The nanobody covered a patch of helix and loop on a DUF4406 domain-containing protein from Eubacteriales, where exposed aliphatic side chains lay among charged ones. Every structure and binding outcome here was computed, and none was measured.

The target sequence: MTQTKGVVYLAGPISSNLDGYQREFSIARELVRGAGYTTVDSTFLPLGLKENDYMRISLAVLEAADTVVALKGWTHSQGAQIEWAYAQRTGKRRLTLAQFCEENNILNAPEDTEVGKREKAG

The starting nanobody, numbered sequentially along the chain: QVKLEESGGGLVQAGGSLRLSCAASGSTSRASVTGWFRQAPGKEREFVADILNVKNTKYYADSVKGRFTIYRDNYKNTVYLQMNSLKPEDTAVYYCNAEDIIQEIDYWGQGTQVTVSS

Co-folded model of the target and the binder:
Amino acid sequence: MTQTKGVVYLAGPISSNLDGYQREFSIARELVRGAGYTTVDSTFLPLGLKENDYMRISLAVLEAADTVVALKGWTHSQGAQIEWAYAQRTGKRRLTLAQFCEENNILNAPEDTEVGKREKAG
Amino acid sequence: QVKLEESGGGLVQAGGSLRLSCAASGSTSRASVTGWFRQAPGKEREFVADILNVKNTKYYADSVKGRFTIYRDNYKNTVYLQMNSLKPEDTAVYYCNAEDIIQEIDYWGQGTQVTVSS
Repeated sequence: MTQTKGVVYLAGPISSNLDGYQREFSIARELVRGAGYTTVDSTFLPLGLKENDYMRISLAVLEAADTVVALKGWTHSQGAQIEWAYAQRTGKRRLTLAQFCEENNILNAPEDTEVGKREKAG
Repeated sequence: QVKLEESGGGLVQAGGSLRLSCAASGSTSRASVTGWFRQAPGKEREFVADILNVKNTKYYADSVKGRFTIYRDNYKNTVYLQMNSLKPEDTAVYYCNAEDIIQEIDYWGQGTQVTVSS
């Protein structure tokens, strides 16, 4: 497996955004993986588990990451807030998705440099 | 300040097609997501499709996969939604949305009506 720049845990609302979380996590994965990182998160867990089981498993997944990236709405998610605080206590890097994008120059992807002016579109 | 203007809505028979346009005026952030939401009478606004500006990565609601296609014309600063095989259930007001990930700001258009008759 090709080595990546590191492992990023994605922390964001799930239970408070049941209709939209899949989309939000998908966007974040594309941006973070596109910058050369491996991502992990807890969206693989089925609905219906007890809250402390979600939390226990999510923190174990978080342990695999060097960095936590917080998604839109994380300040209103108890789970994401706990993950953020845990990351702080255990010495992991912490960024919002906005900060991650700026730091990694995602807006200046090589494919968009000079070719963007001639980009084909409908 | 970004301003979004939708066009292309209308009345169409089931099985037909429409193409919605969302023209942006002003500069959008390079880390932005532009897309479409829709709201049928008596229902909450729901996600339809979006496209990530940087890599043109696209995401679709399950209810429209295979029938709708989103794409961008960066030259015209316009995002299109091609809607094929339309069903009466697709009847709604369609809103263009642009989310600036860096500034964490959402921009919304005024909406365009799509009505699909039986």

At the outset, the binder's framework Phe47 and CDR2 lay along the target helix running from Arg23 to Leu31, with binder Asp50 salt-bridged to Arg23. CDR1 reached the target's Ile27 and Leu107, while CDR3 met its Lys72, Leu97, Glu102 and Leu107. Each design was made from the best one so far, the incumbent, and compared with it.

## Design 1: positions 31, 56 and 101

Isoleucine in place of Ala31, tyrosine in place of Asn56 and threonine in place of Ile101 weakened predicted binding. In the incumbent, CDR3's Ile101 rested against target Leu97, CDR1's Ala31 grazed target Leu107, and CDR2's Asn56 had no steady partner. The variant could not be placed reliably, and the three effects could not be separated.

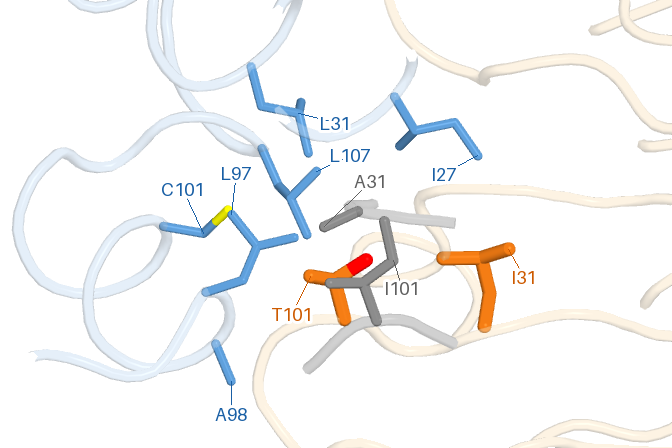
Thr101 and Ile31 near target Leu97 and Leu107, with old side chains gray, new ones orange and target residues blue. Only one of the repeated predictions is pictured each time, with dashes for its possible hydrogen bonds; the text counts only contacts that most of the models share.

## Design 2: positions 29 and 101

With alanine in place of Ser29 and threonine in place of Ile101, binding was expected to fall below the incumbent's. Ser29, in CDR1, had only brushed target Leu107. No dependable pose emerged, and suspicion fell on the recurring threonine, which is smaller and more polar than isoleucine.

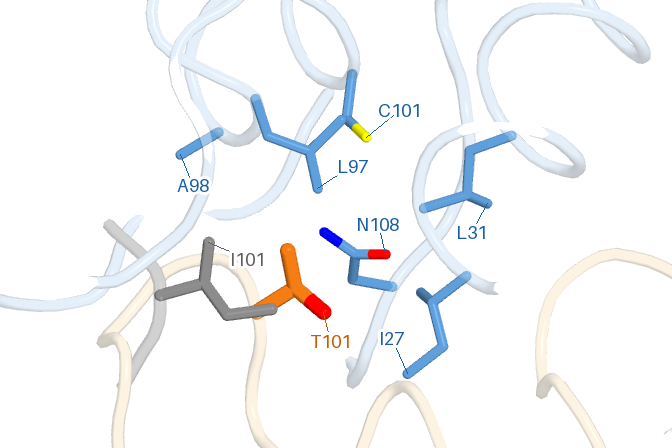
Threonine in place of Ile101, with target Ile27, Leu31 and Leu97.

## Design 3: position 101

The predicted affinity with serine in place of Ile101 trailed the incumbent's. This substitution alone left the pose uncertain. A short hydroxyl side chain presumably could not replace the hydrocarbon surface that isoleucine had buried against target Leu97.

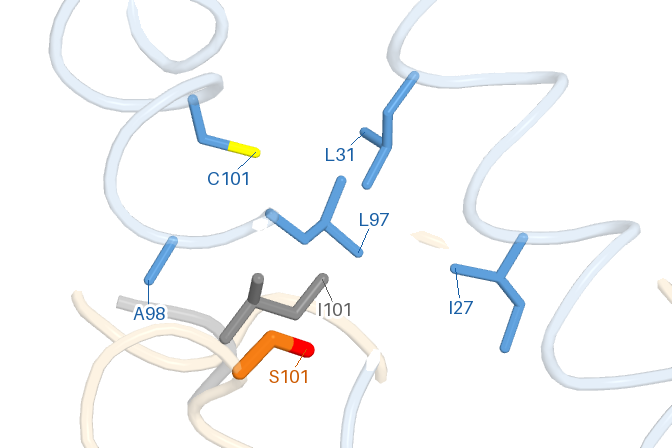
Serine in place of Ile101, overlaid on the incumbent's pose near target Leu97 and Ala98.

## Design 4: positions 30 and 59

With tyrosine in place of Arg30 and glycine in place of Tyr59, modelled binding moved downward. CDR1's Arg30 had leaned on target Leu107, and CDR2's Tyr59 on target Arg23 and Ser26. Glycine removed a whole ring from that helix face, although either substitution could have caused the loss of a clear pose.

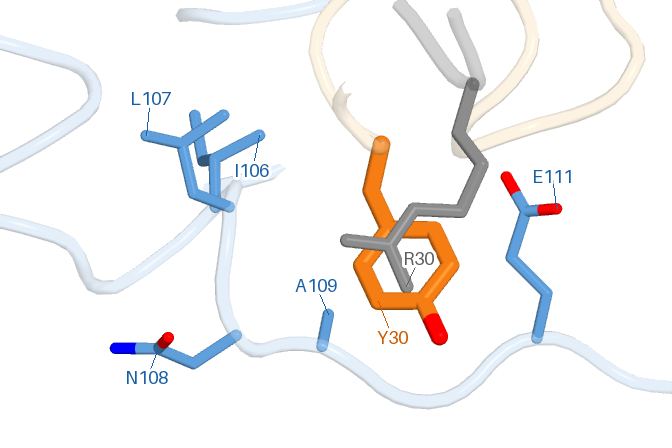
Tyrosine in place of Arg30, beside the target loop from Ile106 to Glu111.

## Design 5: position 99

Glycine in place of Glu99 was harmful to predicted binding, and the complex lost its definition. This CDR3 glutamate had lain against target Lys72 and formed a salt bridge with it, while sitting near the like-charged target Glu24. Losing the bridge, and perhaps loosening the loop, apparently outweighed any relief from repulsion.

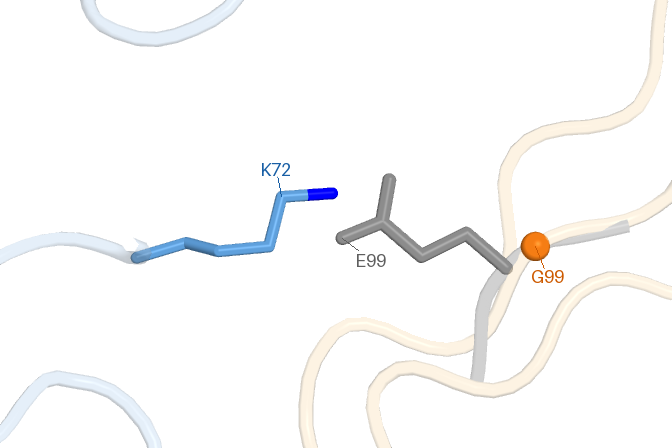
Glycine in place of Glu99, with target Lys72.

## Design 6: position 57

Aspartate in place of Thr57 left predicted binding essentially unchanged, so the incumbent stayed. The CDR2 threonine had touched target Glu30, and aspartate put a second negative charge beside it. The contacts did not explain why that cost so little.

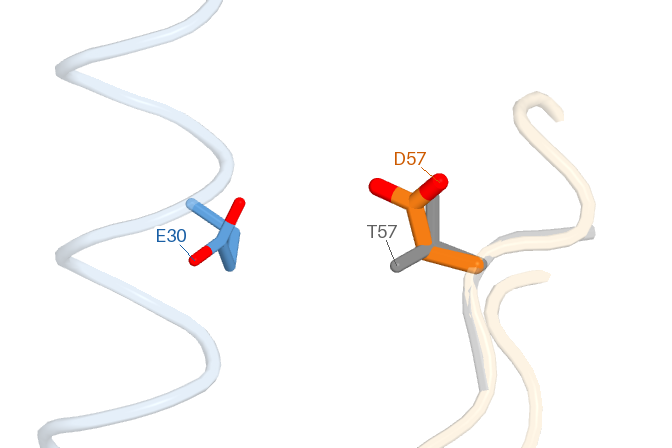
Aspartate in place of Thr57 beside target Glu30, with the incumbent overlaid on the new pose.

## Design 7: position 106

Once proline stood in place of Asp106, binding was expected to decrease. The CDR3 aspartate had only grazed target Lys72, yet the variant found no settled pose. Removing an acid near that lysine may have mattered, as may proline's constraint on the backbone.

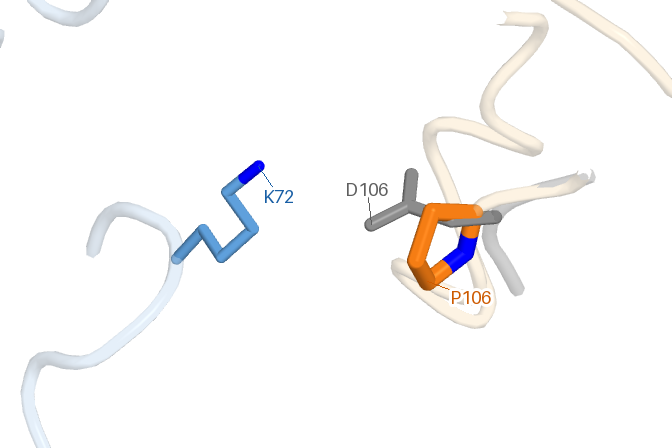
Proline in place of Asp106, overlaid on the incumbent's pose near target Lys72.

## Design 8: positions 30 and 101

The computed affinity conferred by tyrosine in place of Arg30 and leucine in place of Ile101 fell short of the incumbent's. The old side chains had met target Leu107 and Leu97 respectively, and the new ones could not be positioned with confidence. Leucine kept the hydrophobicity but changed the branching. Shape might therefore have mattered, though the tyrosine was equally suspect.

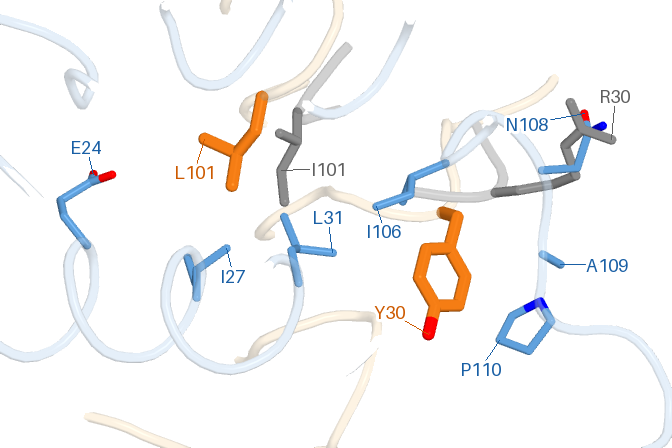
Tyr30 and Leu101, with target residues including Ile27, Leu31 and Ile106.

## Design 9: positions 33 and 102

With leucine in place of both Val33 and Ile102, modelled binding moved upward, and this design became the incumbent. In CDR1, Leu33 kept valine's contact with target Ile27. In CDR3, Leu102 retained target Glu102 and Leu107 and added target Cys101. The pose shifted, bringing binder Tyr59 against Ile27 as well. The leucines probably filled this largely nonpolar surface better, though neither was tested alone.

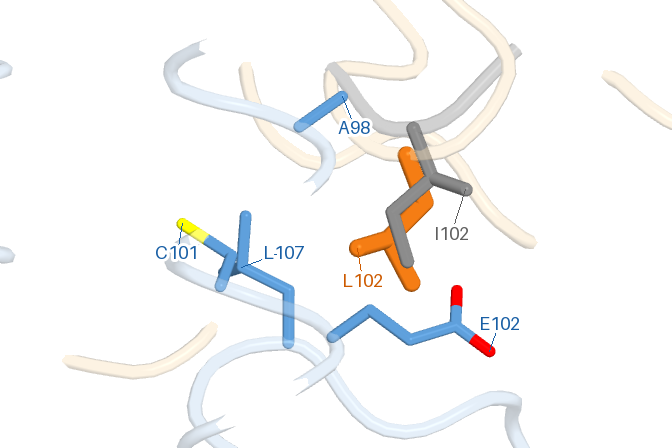
Leucine in place of Ile102, among target Ala98, Cys101, Glu102 and Leu107.

## Design 10: positions 52, 59 and 106

Threonine in place of Leu52, phenylalanine in place of Tyr59 and serine in place of Asp106 were together very harmful to predicted binding, leaving no credible pose. In the new incumbent, CDR2's Leu52 lay against target Glu30 and Leu31, Tyr59 hydrogen-bonded to Glu30, and Asp106 formed a salt bridge with target Lys72. The variant gave up hydrophobic bulk, a ring hydroxyl and a charge all at once.

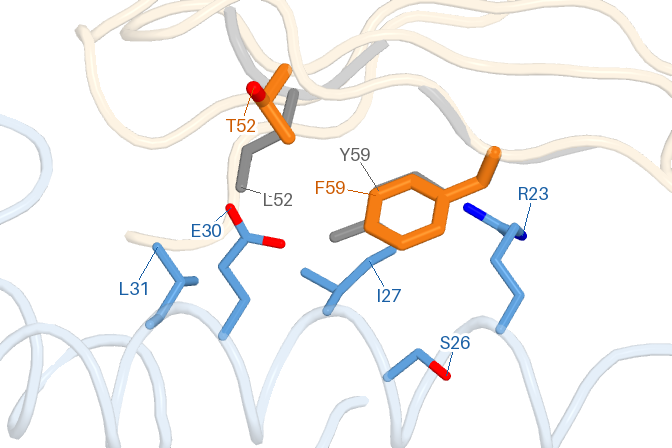
Phe59 and Thr52, overlaid on the incumbent's pose along target Ser26, Ile27, Glu30 and Leu31.

## Design 11: positions 32, 55 and 106

Methionine in place of Ser32, leucine in place of Lys55 and arginine in place of Asp106 greatly weakened predicted binding. CDR1's Ser32 had sat against target Leu107, and CDR2's Lys55 against target Glu30. Arginine replaced the acid paired with target Lys72 by a like charge, a plausible but unisolated cause of the uncertain docking.

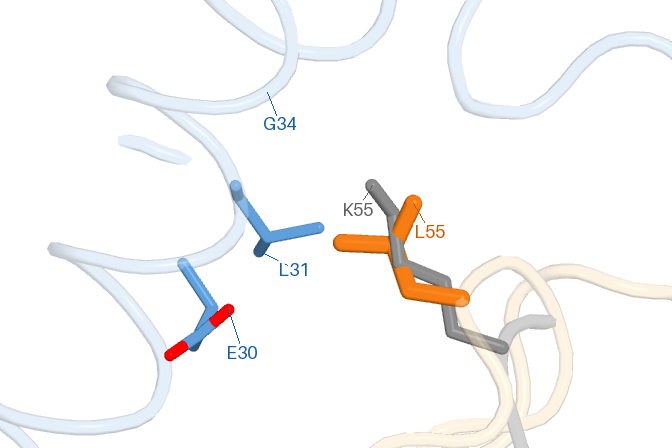
Leucine in place of Lys55, near target Glu30, Leu31 and Gly34.

## Design 12: positions 52 and 54

With valine in place of Leu52 and isoleucine in place of Val54, binding was expected to drop far below the incumbent's, and no pose was trustworthy. Val54, in CDR2, had touched target Leu107. Like threonine earlier, valine at 52 was shorter and beta-branched, and may have failed to reach target Glu30 and Leu31.

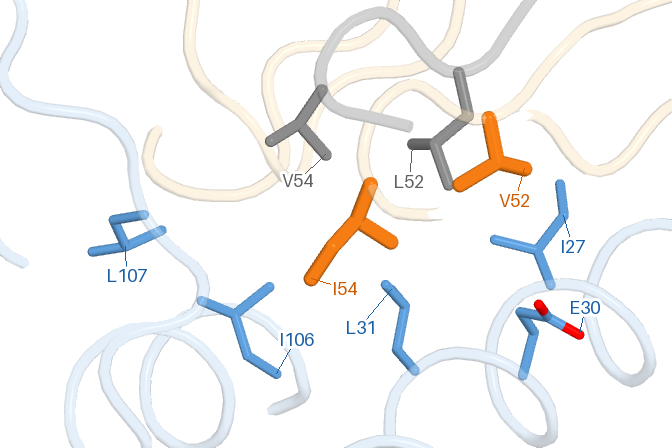
Ile54 and Val52, with target Glu30, Leu31 and Leu107.

## Design 13: position 55

The predicted affinity with serine in place of Lys55 exceeded the incumbent's, and the substitution was carried forward. Despite its opposite charge, lysine had merely rested against target Glu30, whereas serine formed a hydrogen bond to it. A short, well-placed donor seemed to suit this glutamate better than a long, flexible cation.

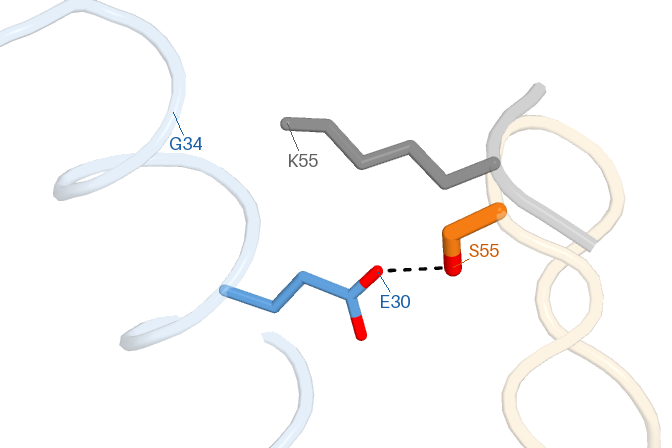
Serine in place of Lys55, with target Glu30 and Gly34.

## Design 14: positions 30 and 59

With threonine in place of Arg30 and asparagine in place of Tyr59, modelled binding moved sharply downward, and the pose became indeterminate. Arg30 had by then formed a salt bridge with target Asp112. Tyr59 had covered target Arg23, Ser26 and Ile27 while hydrogen-bonding to target Glu30. The shorter replacements probably could not reproduce those interactions.

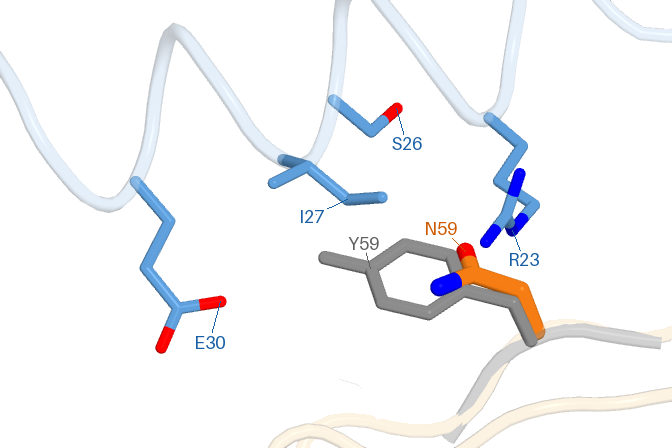
Asparagine in place of Tyr59, overlaid on the incumbent's pose by target Arg23, Ser26, Ile27 and Glu30.

## Design 15: positions 29, 54 and 103

Asparagine in place of Ser29, isoleucine in place of Val54 and arginine in place of Gln103 benefited predicted binding, and all three were kept. Where serine had lacked a steady partner, Asn29 skimmed target Ala109, Pro110 and Glu111. Ile54 kept the contact with target Leu107, and CDR3's position 103 made no lasting contact before or after. These modest changes did not clearly explain the gain. Still, the tolerance of Ile54 pointed toward Val52 as the trouble in design 12.

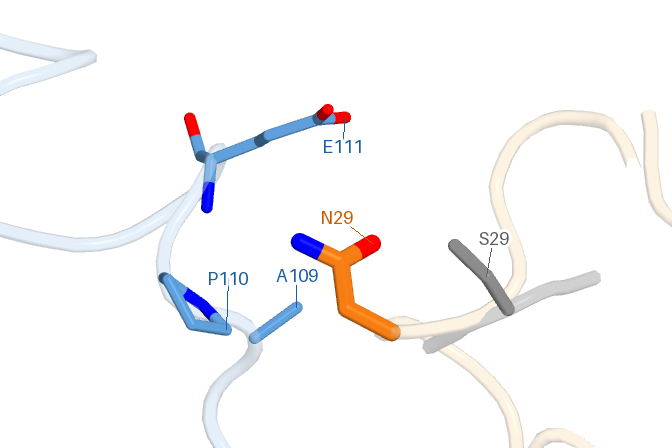
Asparagine in place of Ser29, beside target Ala109, Pro110 and Glu111.

## Design 16: positions 30 and 33

Lysine in place of Arg30 and glutamine in place of Leu33 severely weakened predicted binding, with no well-defined complex. Arg30 had only grazed target Ala109 and Asp112 in this incumbent, and lysine preserved its charge. The likelier cause was the polar amide replacing leucine against target Ile27, although it was not tested separately.

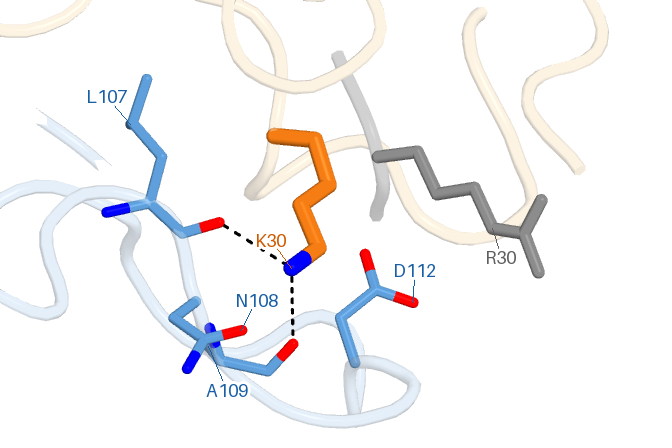
Lysine in place of Arg30, near target Leu107, Asn108, Ala109 and Asp112.

## Design 17: positions 57, 59 and 106

Once tyrosine stood in place of both Thr57 and Asp106, with tryptophan in place of Tyr59, binding was expected to decrease steeply. Thr57 and Tyr59 had each hydrogen-bonded to target Glu30, and Asp106 had paired with target Lys72. No reliable pose remained. Larger rings may have crowded the helix, while the charge pair was forfeited.

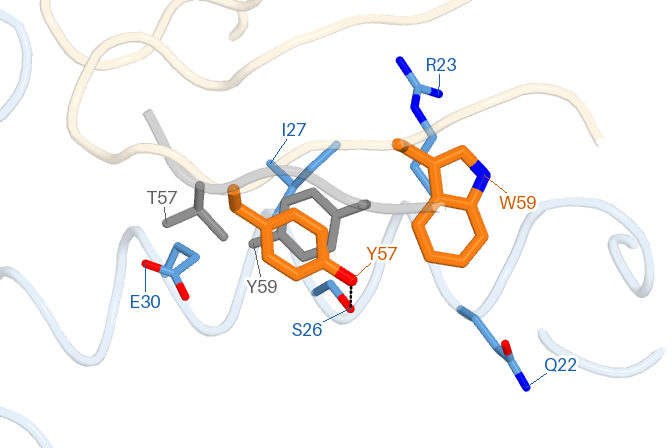
Trp59 and Tyr57, along target Arg23, Ser26, Ile27 and Glu30.

## Design 18: positions 101 and 103

The predicted affinity with phenylalanine in place of Ile101 and leucine in place of Arg103 lagged far behind the incumbent's. Isoleucine had contacted target Leu97 and Leu107, but the ring met target Ile27 and Leu31 instead. Position 103 still had no steady partner. The pose shifted, so that binder Ile54 gained target Ile106 and binder Glu99 left the vicinity of target Glu24, but the Asp106 bridge to target Lys72 broke. The ring was probably too bulky for isoleucine's niche.

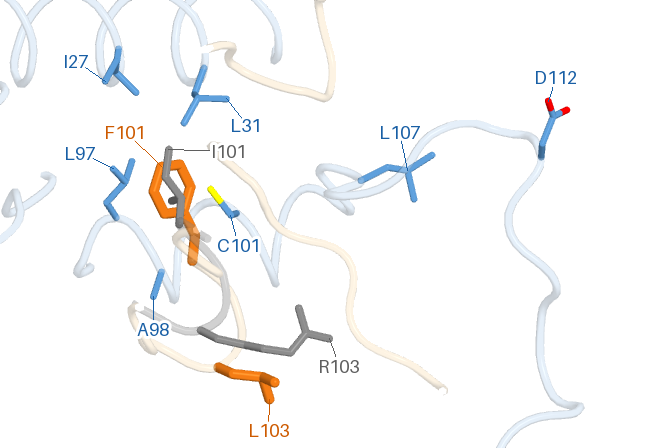
Phe101 and Leu103, with target Ile27, Leu31, Leu97 and Leu107.

## What the predictions favored

Design 15 was the best overall, with a confidently modelled interface and predicted binding far above the starting nanobody's. It carried Asn29, Leu33, Ile54, Ser55, Leu102 and Arg103.

Its sequence: QVKLEESGGGLVQAGGSLRLSCAASGSTNRASLTGWFRQAPGKEREFVADILNISNTKYYADSVKGRFTIYRDNYKNTVYLQMNSLKPEDTAVYYCNAEDILREIDYWGQGTQVTVSS

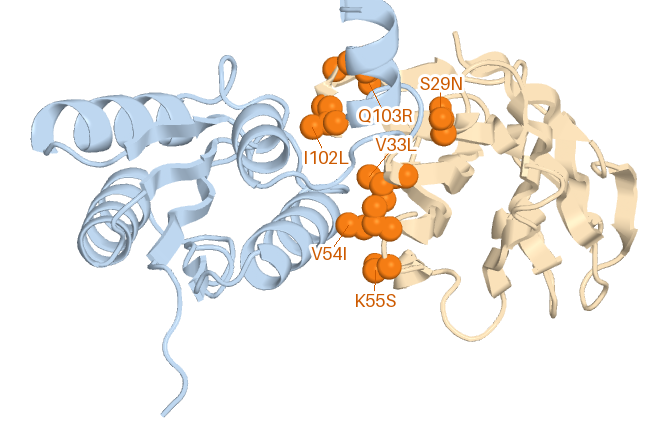
The final complex, with the target pale blue, the binder pale orange and the substituted side chains as orange spheres.

The predictions favored medium-sized aliphatic side chains over the target's nonpolar patch. Binder Leu33 covered Ile27, Leu52 covered Leu31, Ile101 met Leu97, and Leu102 reached Cys101. Binder Ser32, Ile54, Ile101 and Leu102 together surrounded target Leu107.

Around that core, target Glu30 was best served by neutral hydroxyls, from binder Ser55, Thr57 and Tyr59. Target charges were answered by acids, with binder Asp50 pairing with Arg23 beside binder Phe47, and binder Glu99 and Asp106 pairing with Lys72.

The clearest things to avoid, each shown by a single substitution, were a small polar residue at binder position 101, glycine at 99 and proline at 106. Combined substitutions also argued, less directly, against a ring at 101, a shorter side chain at 52, a polar one at 33, and replacing Arg30, Tyr59 or the acid at 106.